# Editing a minibinder against tRNA 2-selenouridine synthase

The target is tRNA 2-selenouridine synthase from Bacilli, possibly a single domain of it: MFQDLNIQELLERHARGELMLVDVRSPAEFAEATIPGSVNIPIFDNTERAEVGTLYKQVSVDAAKERGLEIVSSKLPRFIKQFQQYDSQLAVFCWRGGMRSKTTATLLSLMGIRAFRLAGGVRAYRKWVVERLSQYDFHPRAVVLGGNTGSGKTYILHRLKEQGYPILDLEAAAGHRGSIFGEIGLQSNNQKSFDSLLLSQLEEAADAPYVVMEAESRRIGKILLPEFVMQAKISGIHIIVQLPLHERVRIIMEEYRPEEHKEQCLEAFVKIKNRIHTPVAAEIERHLLNDEYEEAIRLLIEYYYDPRYKYMEQTYIEEPIIIEADCVEAAVEAVKRHLNLVFSV

The starting binder is a helical protein of 90 residues: MLEILRRLFERLKRFFRRRRRSGSDDDDDDLNALAFVATLFLRALKRGTNPSVRRLRDEAADYFERNYGMSEEEMKEHAPEMVFKMLFED

This is the structural model for those sequences.
Amino acid sequence: MFQDLNIQELLERHARGELMLVDVRSPAEFAEATIPGSVNIPIFDNTERAEVGTLYKQVSVDAAKERGLEIVSSKLPRFIKQFQQYDSQLAVFCWRGGMRSKTTATLLSLMGIRAFRLAGGVRAYRKWVVERLSQYDFHPRAVVLGGNTGSGKTYILHRLKEQGYPILDLEAAAGHRGSIFGEIGLQSNNQKSFDSLLLSQLEEAADAPYVVMEAESRRIGKILLPEFVMQAKISGIHIIVQLPLHERVRIIMEEYRPEEHKEQCLEAFVKIKNRIHTPVAAEIERHLLNDEYEEAIRLLIEYYYDPRYKYMEQTYIEEPIIIEADCVEAAVEAVKRHLNLVFSV
Amino acid sequence: MLEILRRLFERLKRFFRRRRRSGSDDDDDDLNALAFVATLFLRALKRGTNPSVRRLRDEAADYFERNYGMSEEEMKEHAPEMVFKMLFED
Repeated sequence: MFQDLNIQELLERHARGELMLVDVRSPAEFAEATIPGSVNIPIFDNTERAEVGTLYKQVSVDAAKERGLEIVSSKLPRFIKQFQQYDSQLAVFCWRGGMRSKTTATLLSLMGIRAFRLAGGVRAYRKWVVERLSQYDFHPRAVVLGGNTGSGKTYILHRLKEQGYPILDLEAAAGHRGSIFGEIGLQSNNQKSFDSLLLSQLEEAADAPYVVMEAESRRIGKILLPEFVMQAKISGIHIIVQLPLHERVRIIMEEYRPEEHKEQCLEAFVKIKNRIHTPVAAEIERHLLNDEYEEAIRLLIEYYYDPRYKYMEQTYIEEPIIIEADCVEAAVEAVKRHLNLVFSV
Repeated sequence: MLEILRRLFERLKRFFRRRRRSGSDDDDDDLNALAFVATLFLRALKRGTNPSVRRLRDEAADYFERNYGMSEEEMKEHAPEMVFKMLFED
């Protein structure tokens, strides 16, 4: 027939490239949270589940069962065919290792497709992630990038990643930029997805002597950072990046692309305009309405962000290192130079 | 599509034959899953109007009834509960 894998065996084989992970839950279930690296081949799609759910509530249990049986049987060859596109061994899973994954694994075994089933399903994976994070033994030294809004922290972090430096990209894992505008142009992640992405990054960098990350509060939008991350930031090396105003405006324009997200920008501004001196807030709003984003951003930096920026050095053990640069590219090189000097790897 | 269904039929016959030779399996859930798949297979064949599909359907239904006592009515008894588990219990 087929064999079950536990979550640890599954993850080890997947990391070695030996398994393709297949989530057979509905597309909505898959989109909410899944095992990273999985593809979705649903046995019931969202429309089919809704149809059967309506029959269940408005007709009878027997009508729902019969319709569900018809749906699955009618698509059987097409369902099987979707799995034939993969050359590797497959591991199939649903929520808790119930009938969706068992039926799929049985079908694949009968068709001579080498398949495993994840014992306990996505629920076992979720439990494993929670346990791993709660007991995580963080070894690398944290290198924390700080600075005012538009100081290029995200750009620097991404350039370091491209060049093979060890980093934790907490904002990418959260789908958020750590401000009231933080979801503009990004898809927000829930805590479940954040935890999975964080754990993946932590394990990738586990043997590094250091990891670079941004200076974030305990919360990034709706996401809560683990305590061990906060403790690592407190005891780490802090680098404060300072760029001229015109460069900060340029970076914000490139990062947020406000011309592509005007309605989101206006909605976000409404939430903070009462915190800004009324004539200035009116001017910012006018600029946003008239597509004058550089001017709106300059005023937001001057009258909202910079006055509210607080240096977090009171909780840090070591004095921060200040990097002043004329452009973000020069800041990247200065950060690299410092990292290479301090850490000989 | 008919080729996939013919292959599935040959494999179902092979797995049912193997289980009978080895005696009772130590997990009834595995046998129930196999019977459920057989039910899905037979119902998939019912949808086809092609003469070759109808012939395969009649052949398969006769095979399972004669060799394992699995009539369409007997398979119908268990399949709805398994569909319920797929939809509502995961």

The site is mostly helical. It takes in target residues scattered between Arg49 and Ile80, the stretch from Met99 to Met111, and loop residues including Ile43, Phe44 and Cys94 to Gly98. All structures and binding effects described here are computed, and none comes from measurement.

Each design is made from, and compared with, the best one so far, called the reference. The first reference is the starting binder, which the modelling cannot place on the target with confidence.

## Design 1: p.Leu5Tyr

Predicted affinity is compromised by p.Leu5Tyr. The edit puts a larger, aromatic side chain in the binder's first helix. Neither version has a dependable placement on the target, so contacts cannot explain the decline, and the reference stays.

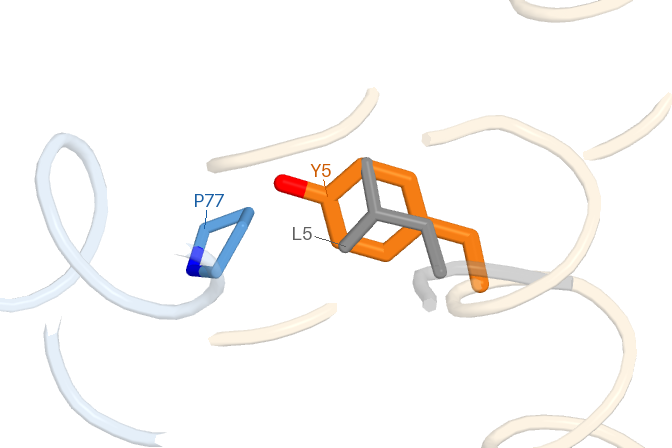
The p.Leu5Tyr edit with target Pro77, showing the old side chain in gray, the new one in orange and the target in blue. Throughout, dashed lines are the polar contacts of just the one model drawn; the text follows the consensus of the predictions, so the two can differ.

## Design 2: p.Asp27Gly + p.Ala44Val + p.Arg47Leu

Modelled with the target, the p.Asp27Gly + p.Ala44Val + p.Arg47Leu variant appears to be a weaker binder. The second helix loses an acidic and a basic side chain and gains hydrophobic bulk. The binding position remains uncertain, and no single edit can be blamed.

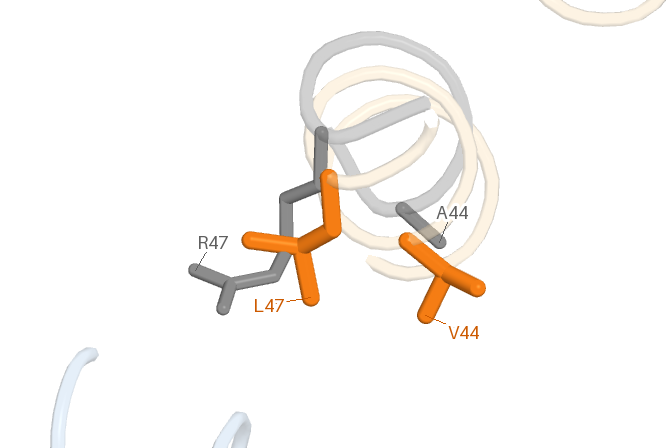
The p.Arg47Leu and p.Ala44Val edits, with the old binder laid onto the new pose and no target residue near enough to draw.

## Design 3: p.Asp30Val

The p.Asp30Val edit is classified as affinity-reducing in the prediction. It replaces a carboxylate in the second helix with a branched hydrocarbon. With no reliable complex before or after, the cause is unresolved.

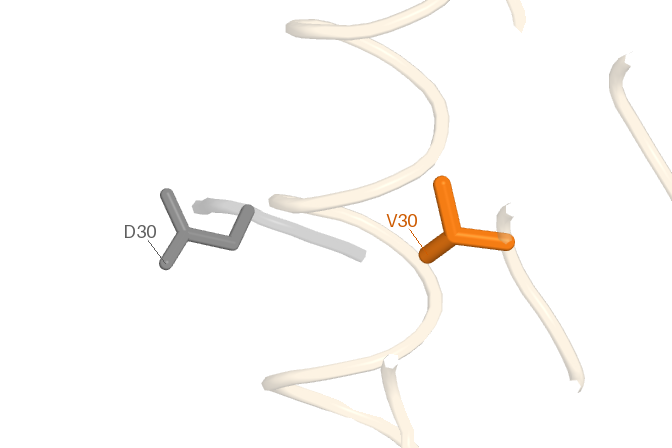
The p.Asp30Val edit, with the old binder superimposed on the new pose and no target residue within drawing range.

## Design 4: p.Leu5Val + p.Arg43His + p.Glu89Asp

Carrying p.Leu5Val + p.Arg43His + p.Glu89Asp, the binder is predicted to underperform the reference. The edits shorten side chains in the first, second and fourth helices, respectively. The binder still finds no settled position, and their effects cannot be separated.

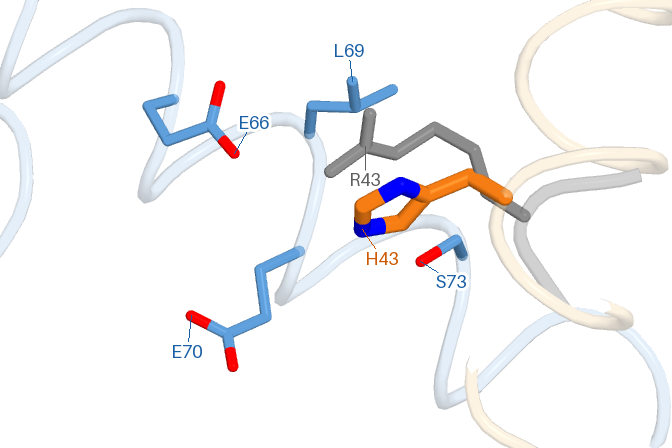
The p.Arg43His edit with target Glu66, Leu69, Glu70 and Ser73.

## Design 5: p.Arg11Val

Computed affinity is lowered by p.Arg11Val. Valine lacks arginine's charge and reach and is less suited to a helix, here the first. No trustworthy contacts are available to test these explanations, and the starting binder remains the reference.

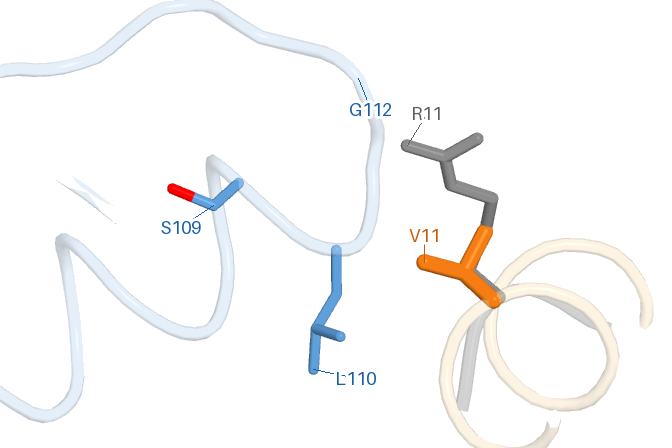
The p.Arg11Val edit with target Ser109, Leu110 and Gly112.

## Design 6: p.Ile4Phe + p.Leu5Tyr + p.Phe84Tyr

The p.Ile4Phe + p.Leu5Tyr + p.Phe84Tyr variant is modelled as a far stronger binder and becomes the reference, with all three edits carried forward. A well-defined complex now appears. In the first helix, Phe4 lies against target Leu76, Pro77, Ile80 and Met111, while Tyr5 also meets Pro77. In the fourth helix, Tyr84 rests on target Val61 and Lys65.

Aromatic rings offer broad faces to such nonpolar surfaces, including the hydrocarbon part of a lysine. The gain nevertheless belongs to the combination. Tyr5 alone was unfavorable in design 1, so it either depends on the other edits or is merely tolerated beside them.

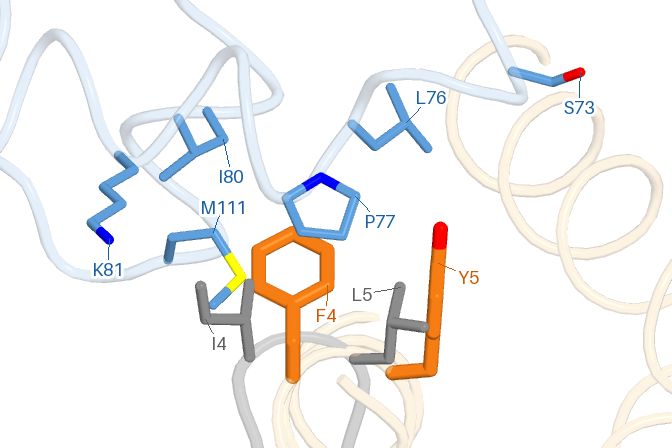
The p.Ile4Phe and p.Leu5Tyr edits with target Ser73, Leu76, Pro77, Ile80, Lys81 and Met111.

## Design 7: p.Phe4Leu

The prediction classifies p.Phe4Leu as strongly affinity-reducing. Phe4 covers the patch formed by target Leu76, Pro77, Ile80 and Met111, whereas with leucine the whole binder loses its defined placement. Both residues are hydrophobic, which suggests that the ring's size or shape matters. Phe4 stays.

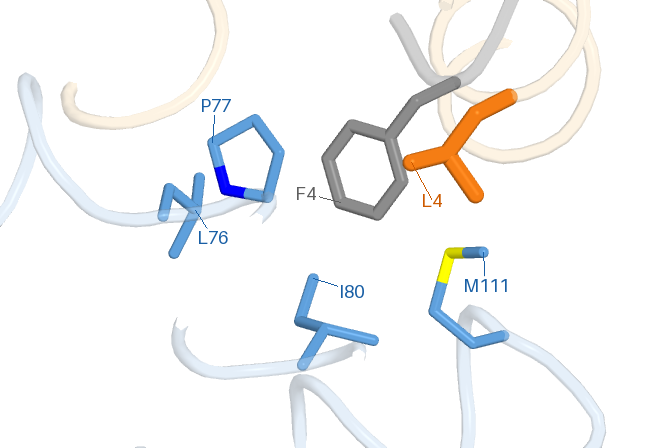
The p.Phe4Leu edit with target Leu76, Pro77, Ile80 and Met111.

## Design 8: p.Met86Gln

With p.Met86Gln, the binder is expected to fall far below the reference in affinity. Met86, in the fourth helix, nestles among target Ile43, Phe44, Met99 and Arg100. Glutamine has a similar length but ends in a polar amide, which is probably costly to bury in these largely nonpolar surroundings. The complex becomes uncertain, and Met86 is retained.

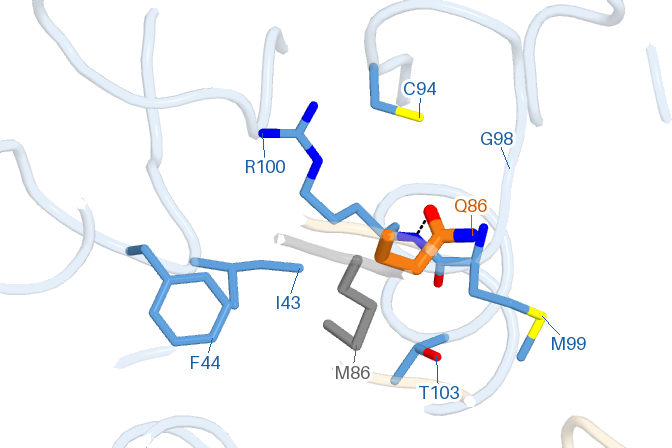
The p.Met86Gln edit with target residues including Ile43, Phe44, Met99 and Arg100.

## Design 9: p.Phe4Met

Predicted affinity is severely compromised by p.Phe4Met. Methionine is flexible and nonpolar, yet the model no longer places the binder reliably. As with leucine, the likely deficit is a broad, rigid ring against target Leu76, Pro77, Ile80 and Met111. The reference keeps Phe4.

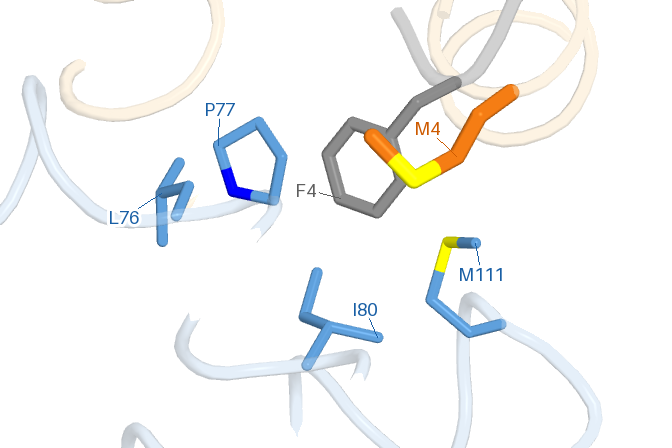
The p.Phe4Met edit with target Leu76, Pro77, Ile80 and Met111.

## Design 10: p.Leu40Asn

In the modelled complex, the p.Leu40Asn variant appears to be a much weaker binder. Leu40 projects from the second helix onto target Val72, Ser73 and Leu76. Asparagine is polar and a poorer helix former, so it may weaken both this packing and the helix that presents it. The placement becomes unreliable, and the edit is dropped.

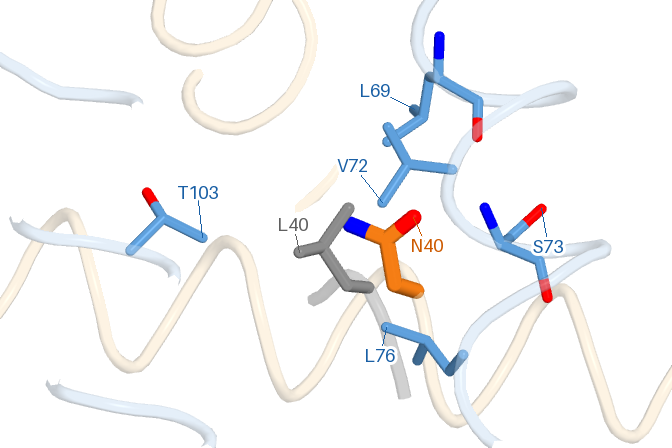
The p.Leu40Asn edit with target Leu69, Val72, Ser73, Leu76 and Thr103.

## Design 11: p.Ala33Thr

The p.Ala33Thr edit is classified as affinity-enhancing in the prediction and enters the reference. Ala33, in the second helix, touches target Lys102. Threonine keeps that contact and also reaches target Thr106, plausibly filling space that alanine leaves open.

Elsewhere, binder Met1 leaves target Pro77, and binder Arg43 leaves target Ser73. A design can thus improve overall while giving up some contacts.

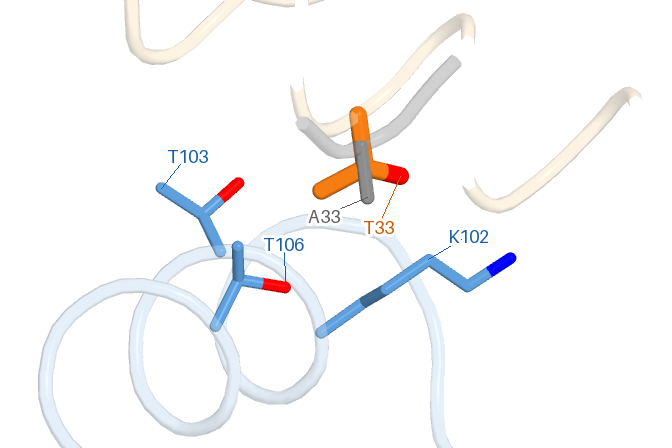
The p.Ala33Thr edit with target Lys102, Thr103 and Thr106.

## Design 12: p.Leu8Gln

Carrying p.Leu8Gln, the binder is predicted to underperform the reference by a wide margin. Leu8 sits one helical turn from Phe4 and presses against target Leu110 and Met111. Glutamine leaves the complex poorly defined, probably because its amide is a poor partner for these hydrophobic side chains. Leu8 stays.

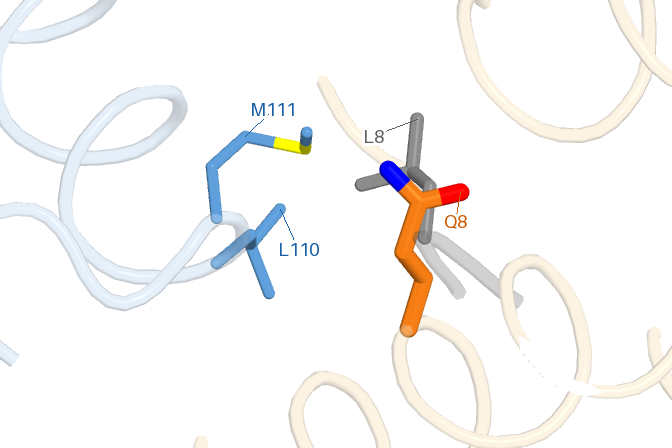
The p.Leu8Gln edit with target Leu110 and Met111.

## Design 13: p.Arg43Phe + p.Met86Tyr + p.Asp90Tyr

Computed affinity drops sharply with p.Arg43Phe + p.Met86Tyr + p.Asp90Tyr. In the second helix, Phe43 keeps the contact with target Leu69 but cannot reproduce Arg43's salt bridge to Glu66. Tyr86 retains target Met99 but loses Ile43, Phe44 and Arg100.

At the binder's C terminus, Asp90 touches target Cys94, hydrogen-bonds to the backbone of Gly98 and Arg100, and forms a salt bridge with Arg100. Tyr90 lies against Trp95 and Arg100 without those polar bonds.

Binder Met1, Ala44 and Tyr84 gain contacts, while Leu34, Phe36 and Val37 lose some. The lost charge pairs and poorer fit at position 86 could each contribute, but their shares are unknown. None of the edits is kept.

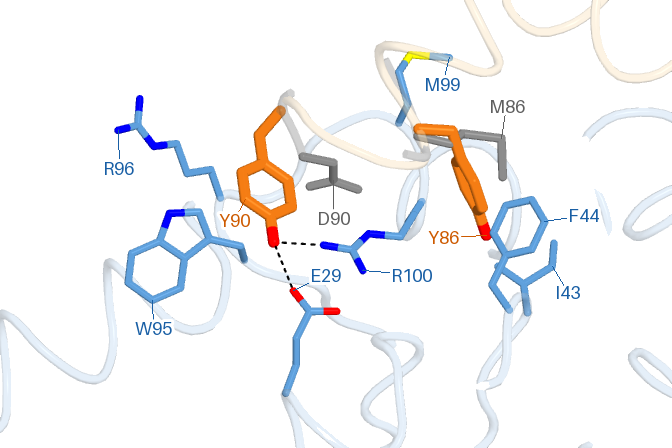
The p.Asp90Tyr and p.Met86Tyr edits with target residues including Ile43, Phe44, Trp95, Met99 and Arg100.

## Design 14: p.Glu77Arg

The p.Glu77Arg variant is modelled as a stronger binder and becomes the reference. The edit reverses a charge in the fourth helix, but neither side chain makes a lasting contact with the target. Binder Met1 regains target Pro77, although it also does so in the unfavorable design 13. The contacts therefore do not explain the gain, which may be indirect.

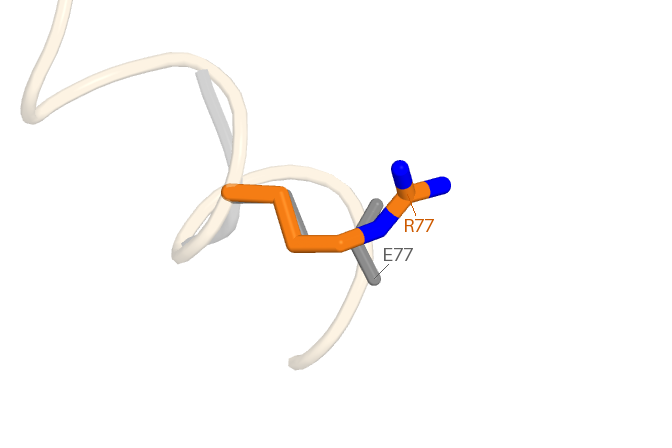
The p.Glu77Arg edit, with no target residue close enough to draw.

## The resulting binder

Design 14 is the best overall, with a confidently modelled interface and far better predicted binding than the start. It carries p.Ile4Phe + p.Leu5Tyr + p.Ala33Thr + p.Glu77Arg + p.Phe84Tyr.

Its sequence is: MLEFYRRLFERLKRFFRRRRRSGSDDDDDDLNTLAFVATLFLRALKRGTNPSVRRLRDEAADYFERNYGMSEEEMKRHAPEMVYKMLFED

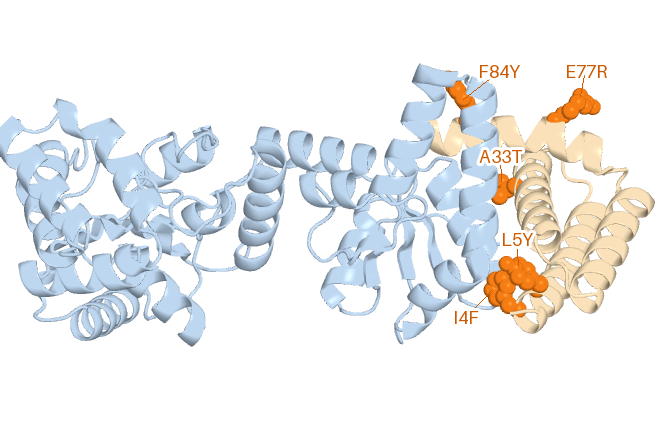
The whole final complex, with the target in pale blue, the binder in pale orange and side chains that differ from the start as orange spheres.

## What this target wants from a binder

The predictions favor nonpolar packing from three binder helices. The first supplies an aromatic Phe4 for target Leu76, Pro77, Ile80 and Met111, and Leu8 for Leu110 and Met111. The second supplies Leu40 for target Val72 and Ser73, and threonine rather than alanine at position 33 for Lys102 and Thr106. The fourth supplies a flexible, nonpolar Met86 for target Ile43, Phe44, Met99 and Arg100. Tyr5 and Tyr84 add aromatic contacts, though their individual benefit is unproven.

Charge pairs complete the modelled interface: binder Asp29 with target Lys102, Arg43 with Glu66, Arg47 with Glu70, and Asp90 with Arg100. Binder Arg7 and Arg11 hydrogen-bond to the target backbone between Ser109 and Met111. None of these is tested singly in a well-defined complex. Arginine is also favored at binder position 77, without steady target contact.

The predictions disfavor leucine or methionine at binder position 4, polar amides at positions 8, 40 and 86, and the joint replacement of Arg43, Met86 and Asp90 with aromatic residues.